# A nanobody interface with a CGCGG family RiPP protein

The target is a CGCGG family rSAM-modified RiPP protein from Bacillales, and the sequence used here may represent a single domain. The site is mostly helical and draws on two stretches of the chain, which together offer a mixture of aliphatic, aromatic, polar and charged side chains.

Target sequence: MEKNWSVSLEEDNYINNIELLVNDALTAVSQTAKGFYVNIVTPAKLGNPDDYLTDVLQLHFGNKVDAQFIDQCGCGGYVLRVWKSK

The binder is a nanobody (VHH) of 122 residues.

Starting sequence: EVQVVESGGGLVQPGGSLRLSCAASGFSSSDIALAMGWYRQAPGNQHERVAIISSRGITHYPDSVKGRFTISRDNAKNTGYLQMNSLKSEDTAVYYCATILIYGNLKTERYWGQGTQVTVSS

In silico complex, binder last:
Amino acid sequence: MEKNWSVSLEEDNYINNIELLVNDALTAVSQTAKGFYVNIVTPAKLGNPDDYLTDVLQLHFGNKVDAQFIDQCGCGGYVLRVWKSK
Amino acid sequence: EVQVVESGGGLVQPGGSLRLSCAASGFSSSDIALAMGWYRQAPGNQHERVAIISSRGITHYPDSVKGRFTISRDNAKNTGYLQMNSLKSEDTAVYYCATILIYGNLKTERYWGQGTQVTVSS
Repeated sequence: MEKNWSVSLEEDNYINNIELLVNDALTAVSQTAKGFYVNIVTPAKLGNPDDYLTDVLQLHFGNKVDAQFIDQCGCGGYVLRVWKSK
Repeated sequence: EVQVVESGGGLVQPGGSLRLSCAASGFSSSDIALAMGWYRQAPGNQHERVAIISSRGITHYPDSVKGRFTISRDNAKNTGYLQMNSLKSEDTAVYYCATILIYGNLKTERYWGQGTQVTVSS
């Protein structure tokens, strides 16, 4: 994706399958071009994505990514913005 | 308790190849191994990430090893592999396997092996 974009990982199947959520998040970051970000929208029932996604993204991509919890969207989900900086 | 054990290190000439193995055990049935990675440390340096693979096969490599190293995993055996080709003297280091687990409470933890020495002698 050579643009800033968003992916919604809010479907009920993610609540019961954290492995799928994490892998779909890793895929979205992999598809994001350098200099752009992806907003990853996660289920509110899983809590703040900083608690379970940010560490995995940092371990997977290292200093090439920068993740920031932004806010809870009007849809009810939690938004983690991930910059592909390198 | 979770244990991670590396094997396959040794002495090799420049241009040679080695295959490292990482065996992970001690997981409960409710734990999910989200990622398995290889890191290396030469004397006097900090750890460098050299490969990581997710539970669904998503990989990442730094430029220093891209094209030369290939990570893979066998989820049924909880075992990871690092194929290292076209080895250079600067690849000399202790190589550590790391496994990242997520528990049912969504807490993540990292587990490290004791390391295996790789020496590339010119």

Every structure and binding outcome here is computed, and none is measured. Numbering runs sequentially along each chain and follows no antibody scheme. Each mutant is made from the best design so far, the incumbent, and is compared with it.

In the starting model, the binder's CDR1 rests against target E19 and V22. CDR2 spans both stretches, reaching target E19, N23 and L26 on one side and L59, H60 and F61 on the other. CDR3 adds hydrophobic contacts and a salt bridge to target D55. Both chains begin with a histidine at position 60.

## CDR1 and CDR2 against the target helices

With the CDR2 changes I58R and T59N, predicted binding gets worse. Binder I58 originally lies against target N23 and L26, while T59 has no steady partner. The mutant cannot be placed on the target with confidence. A long, charged arginine may suit the isoleucine's position poorly, but the two changes cannot be separated.

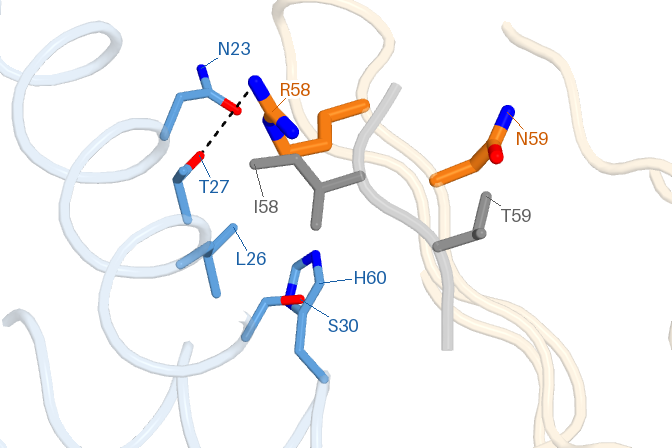
Close-up of I58R and T59N, with old side chains in gray, new ones in orange, and target residues including N23, L26 and H60 in blue. Throughout, dashed lines are the polar contacts of just the one model drawn; some don't hold up in repeat predictions, and the text doesn't count them.

If the binder instead carries I32T and S54V, it is expected to bind less strongly. In the incumbent, I32 of CDR1 leans on target E19, and S54 of CDR2 hydrogen bonds to target N23. Threonine offers less hydrophobic surface and valine lacks the serine hydroxyl. Either could matter, and no reliable docked structure shows which.

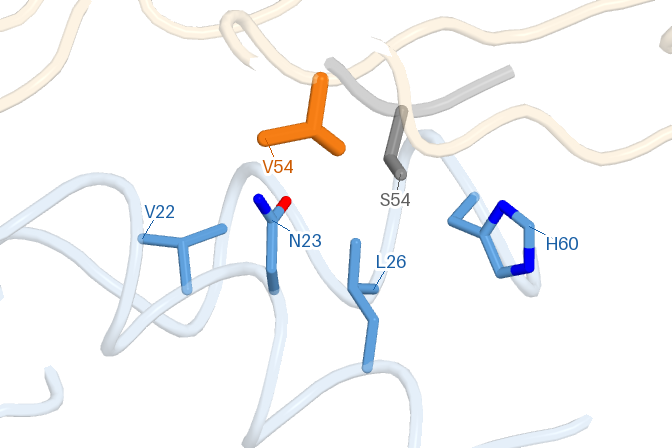
S54V beside target V22, N23, L26 and H60.

The pair S54R and I58L appears unfavorable to modelled binding. Both original residues touch target N23, one through a hydrogen bond and the other through packing. The mutant's placement is uncertain, so crowding by the much larger arginine is only a possible explanation.

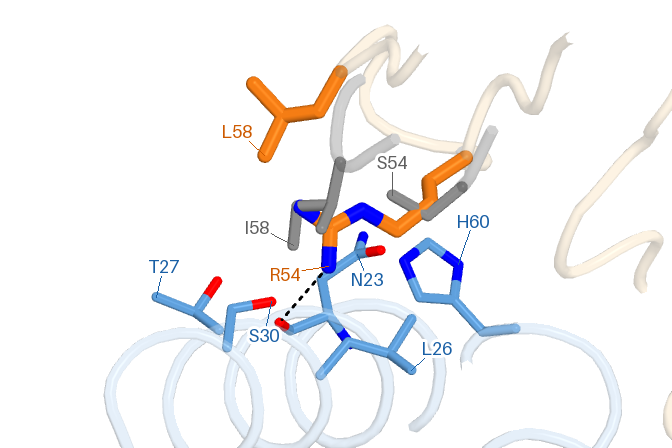
S54R and I58L with target N23, L26, T27, S30 and H60.

The predicted interface with I32L and I52L is likely worse than the incumbent's. Binder I32 contacts target E19, and I52 in CDR2 sits against target L59 and H60. Leucine preserves size and hydrophobicity while moving the branch point, so shape may matter, although the model settles on no dependable arrangement. The starting design remains the incumbent.

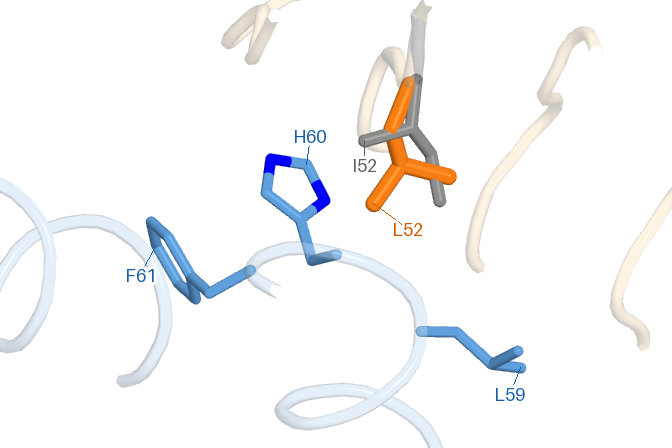
I52L, laid onto the earlier design's pose, near target L59, H60 and F61.

## CDR2 between target K64 and E19

When it comes to H60D in CDR2, predicted binding gets far better. The binder's histidine lies against target H60 and F61 and hydrogen bonds to the backbone of the former. Aspartate keeps the F61 contact and reaches target K64, with which it forms a salt bridge. The backbone of binder Y61 also gains a hydrogen bond to that lysine. This lone change accounts for the gain, most plausibly through charge pairing, and the mutant becomes the incumbent.

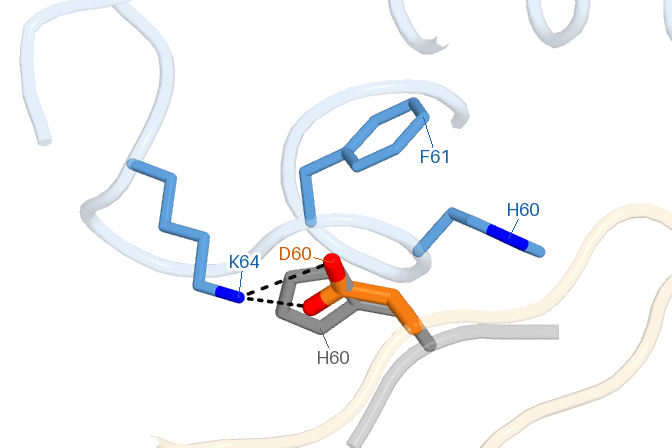
Binder H60D with target H60, F61 and K64.

Given A33V in CDR1 and S55D in CDR2, the binder is predicted to hold the target less strongly. Position 33 makes no steady contact in either form. Binder S55 hydrogen bonds to target E19 and N23, whereas aspartate keeps only the bond to N23 and brings a negative charge close to E19. The backbone bond from binder R56 to N23 also disappears. Repulsion is the likely cause, though S55D is not tested alone.

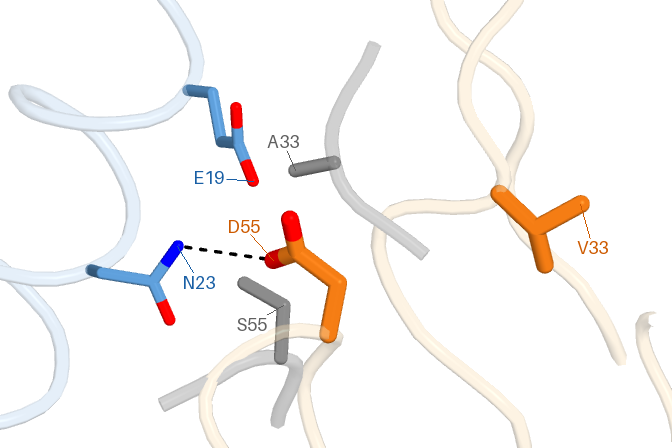
S55D and A33V with target E19 and N23.

Placed in the incumbent, D60Y and the CDR3 change L106I seem highly unfavorable to predicted binding. Tyrosine rests on target H60, giving up the F61 contact and the salt bridge to K64, and binder Y61 loses its bond to that lysine. Position 106 touches target I18 and Y52 in either form. The contacts therefore point to the loss of aspartate, which a new hydrogen bond from binder T108 to the target D51 backbone apparently cannot offset.

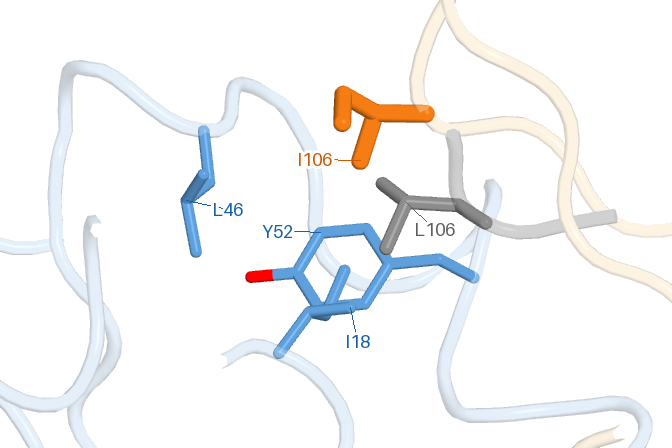
L106I near target I18, L46 and Y52.

## Packing across the three loops

For R56Y in CDR2 together with I102L in CDR3, the computed interface is likely better than the incumbent's. Tyrosine trades the arginine's salt bridge with target E19 for packing along E19 and L20, and keeps both the contact and the backbone hydrogen bond with N23. Leucine at 102 meets target I18 as isoleucine does, while binder L34 gains contacts with target E19 and V56. Neither change can be credited from this comparison, and both are carried forward.

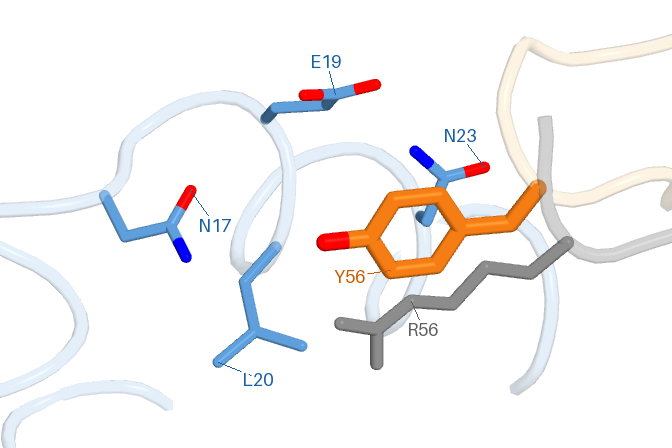
R56Y alongside target N17, E19, L20 and N23.

With S54D and I100F, modelled binding gets far worse. Binder S54 supplies a hydrogen bond to target N23, and I100 in CDR3 nestles against target D55, V56 and L59. No trustworthy complex emerges for the mutant. The added charge at 54, the bulky ring at 100, or both may be difficult to accommodate.

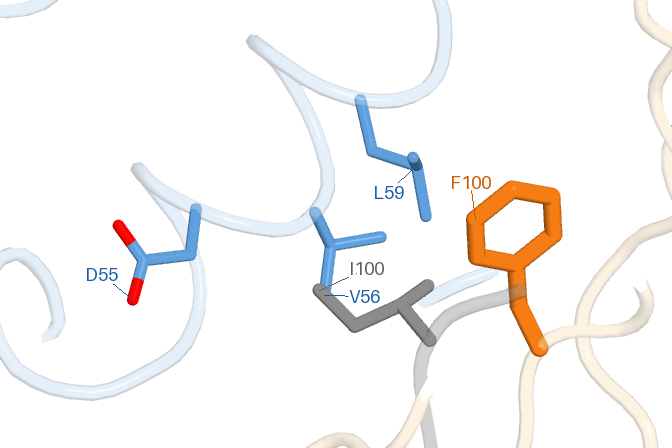
I100F with target D55, V56 and L59.

A binder bearing L34H and I58H is expected to bind far less strongly. In the incumbent, L34 of CDR1 touches target E19, V22 and V56, while I58 lies along target N23, L26 and T27 and bonds through its backbone to target H60. Polar rings may be poor substitutes for these aliphatic side chains, but the mutant is too uncertainly positioned to show how.

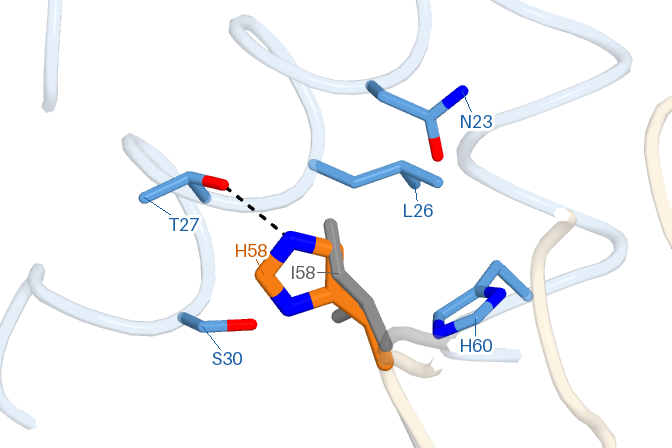
I58H with target N23, L26, T27, S30 and H60.

The combination of Y56R and L106A seems largely inconsequential for predicted binding. Arginine covers target E19, L20 and N23 as tyrosine does, and restores the salt bridge to E19. Alanine gives up the leucine's packing against target I18 and L46 and only grazes the surface. Unless the effects cancel, neither the ring at 56 nor the bulk at 106 is essential. The incumbent is retained.

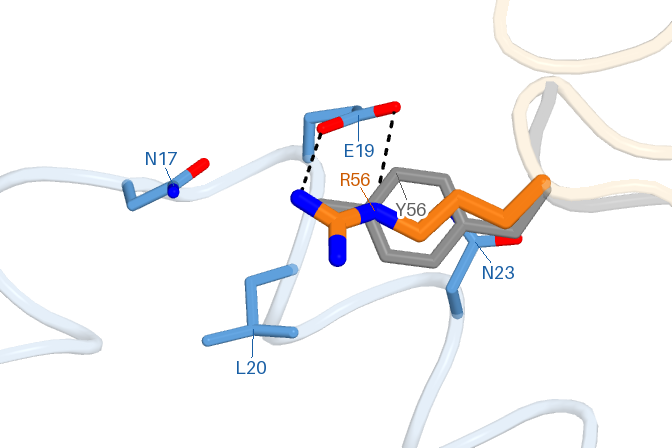
Y56R beside target N17, E19, L20 and N23.

With Y56N alone, the modelled interface is likely far worse than the incumbent's. Asparagine still touches target N23, but loses the backbone hydrogen bond to it and the contacts with E19 and L20. Binder L34 also parts from target E19. Position 56 apparently needs a side chain long enough to lie across this part of the helix.

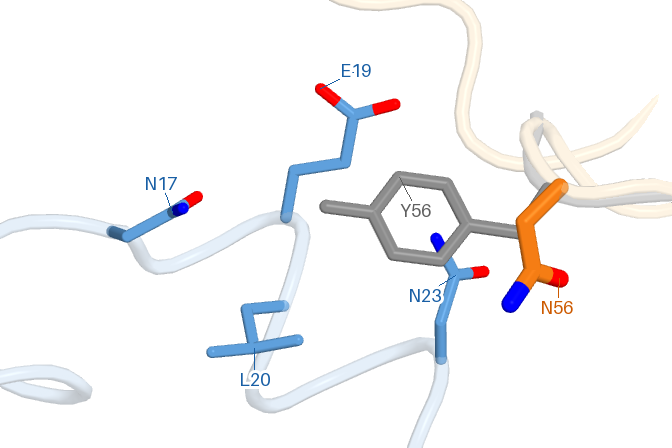
Y56N beside target N17, E19, L20 and N23.

When S54R and I58L are applied to the present incumbent, predicted binding gets far worse. The changes replace the serine that bonds to target N23 and reshape the side chain lying along N23, L26 and T27. As in the starting background, no convincing binding mode results, which suggests that the gains made elsewhere cannot compensate for this pair.

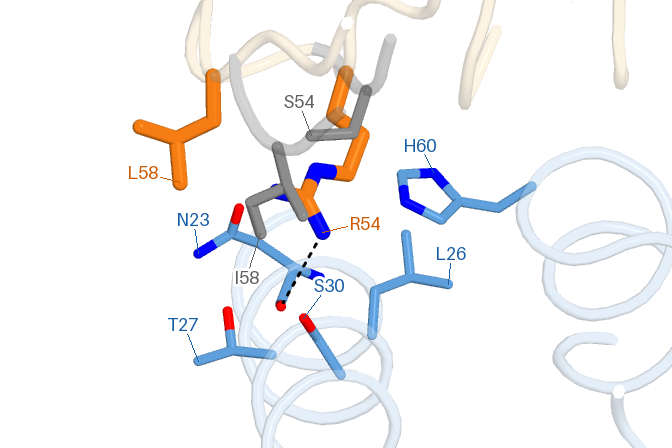
S54R and I58L near target N23, L26, T27, S30 and H60.

## CDR2 around target H60 and N23

If the binder takes I52S and L106I, it is predicted to bind more strongly. Serine gives up the isoleucine's contact with target L59, stays against target H60, and hydrogen bonds to both its backbone and its side chain. Binder R49, in the framework, and D60 also gain contacts with that histidine, although binder I58 loses its backbone bond to it. Isoleucine at 106 only brushes target I18 and Y52, where leucine rests on I18 and L46. The new polar network is a plausible source of the gain, but neither change is isolated. Both enter the incumbent.

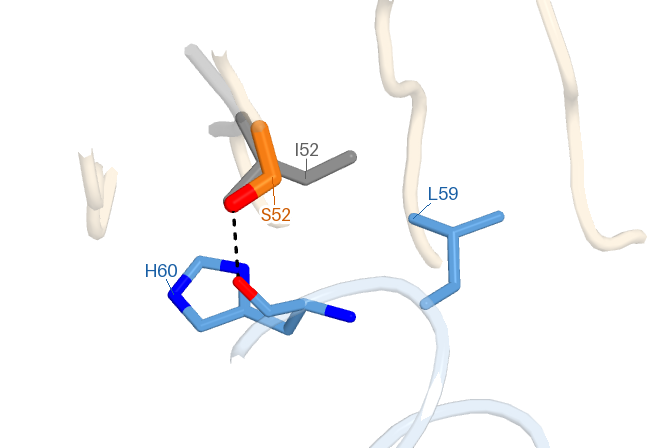
I52S with target L59 and H60.

On its own, Y56R appears to make little difference to computed binding, and the incumbent keeps tyrosine. Arginine retains the contacts with target L20 and N23 and the backbone hydrogen bond, though here it does not engage E19. This equivalence hints that I102L contributes to the earlier gain shared with R56Y, but the background differs and the contacts at 102 do not explain it.

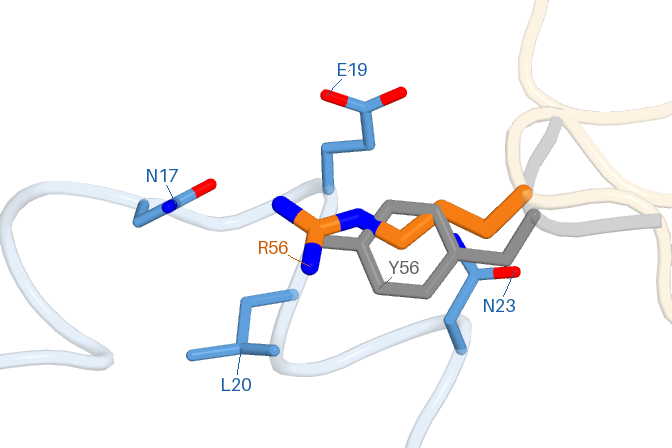
Y56R with target N17, E19, L20 and N23.

The predicted interface with T59H is likely about equal to the incumbent's. Both threonine and histidine at this CDR2 position merely skim target H60, so there is probably little to gain or lose. A hydrogen bond from binder R110 to target Q58 disappears without evident cost, and the change is not kept.

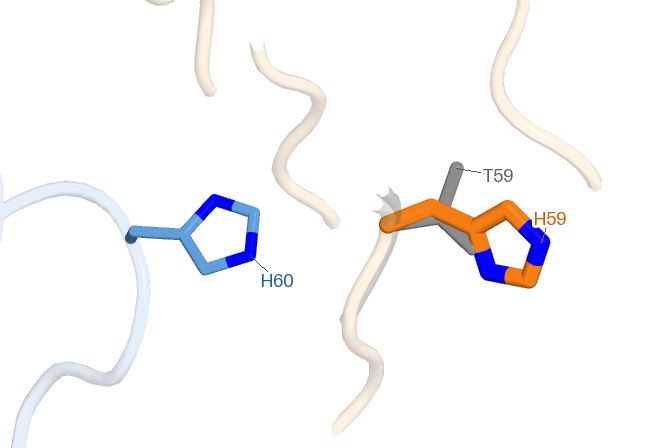
T59H next to target H60.

As for S54K and S55A, predicted binding gets far worse. Both binder serines hydrogen bond to target N23, and S55 also bonds to E19. The changes remove both hydroxyls and add a long, charged chain, and the model finds no secure placement. Loss of these close polar contacts is a reasonable explanation, although each change's share is unknown.

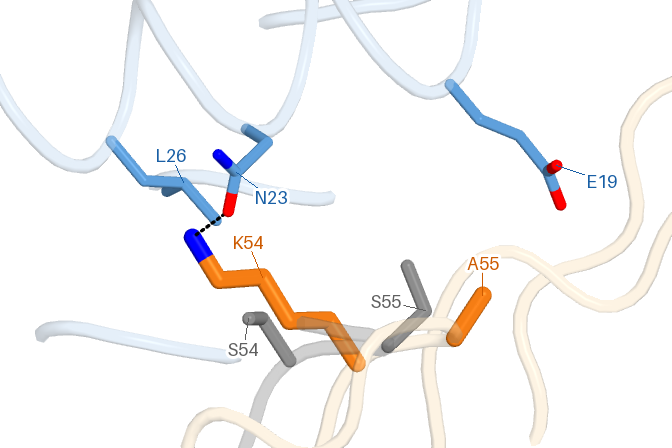
S54K and S55A with target E19, N23 and L26.

Changed by I58V and D60K, the binder is expected to bind far less strongly. The shorter valine scarcely reaches target N23. Lysine stays against target H60 and F61 but loses the salt bridge with K64, and hydrogen bonds from binder Y39 and S52 to the target backbone vanish. The result fits a preference for an acid at 60, though reduced packing at 58 may contribute.

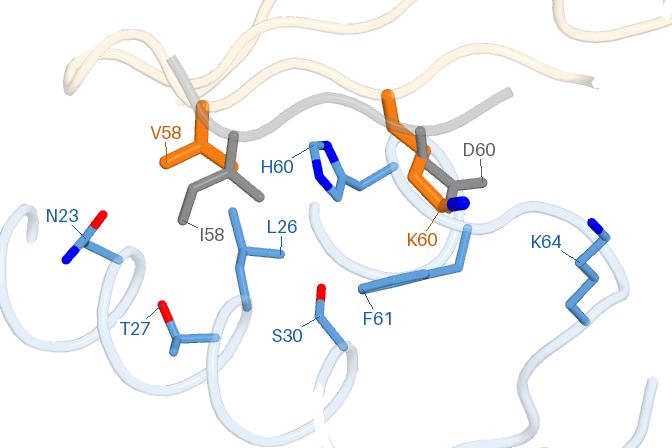
D60K and I58V with target residues including N23, H60, F61 and K64.

## The interface as a whole

The best design carries I52S, R56Y, H60D, I102L and L106I. It is predicted to bind far better than the starting design, and its interface is modelled with confidence.

Final sequence: EVQVVESGGGLVQPGGSLRLSCAASGFSSSDIALAMGWYRQAPGNQHERVASISSYGITDYPDSVKGRFTISRDNAKNTGYLQMNSLKSEDTAVYYCATILLYGNIKTERYWGQGTQVTVSS

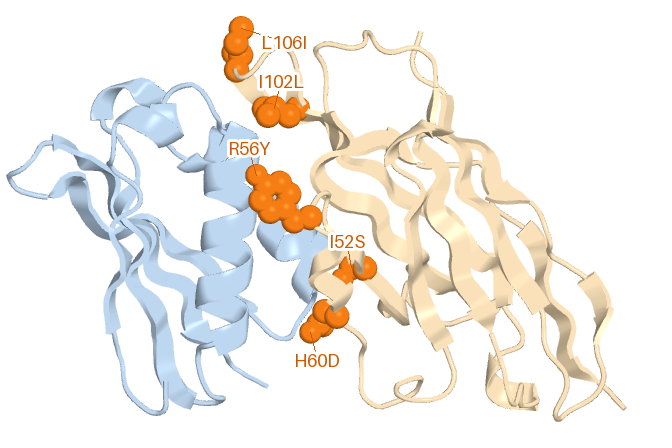
The whole final complex, with the target in pale blue, the binder in pale orange, and side chains that differ from the start as orange spheres.

The predictions favor a binder whose CDR2 engages both stretches of the site. The clearest preference is for aspartate at binder position 60, opposite target K64. Position 56 calls for a long side chain, tyrosine or arginine, that can lie across target L20 and N23. Evidence from paired changes favors serines at 54 and 55 to hydrogen bond with target N23 and E19, isoleucine at 58 beside N23, and serine at 52 against target H60.

Around this center, the favored design keeps aliphatic side chains: binder I32 and L34 against the helix bearing target E19 and V22, I100 against target V56 and L59, and L102 against target I18. Binder R110 pairs with target D55, although no mutant probes it. Binder positions 59 and 106 appear more tolerant.

The predictions disfavor shortening position 56 to asparagine. With the caution due to paired changes, they also argue against tyrosine or lysine in place of the acid at 60, an acid at 55 beside target E19, larger or charged residues at 54, substitutes for isoleucine at 58, and rings in place of the aliphatic side chains at 34 and 100.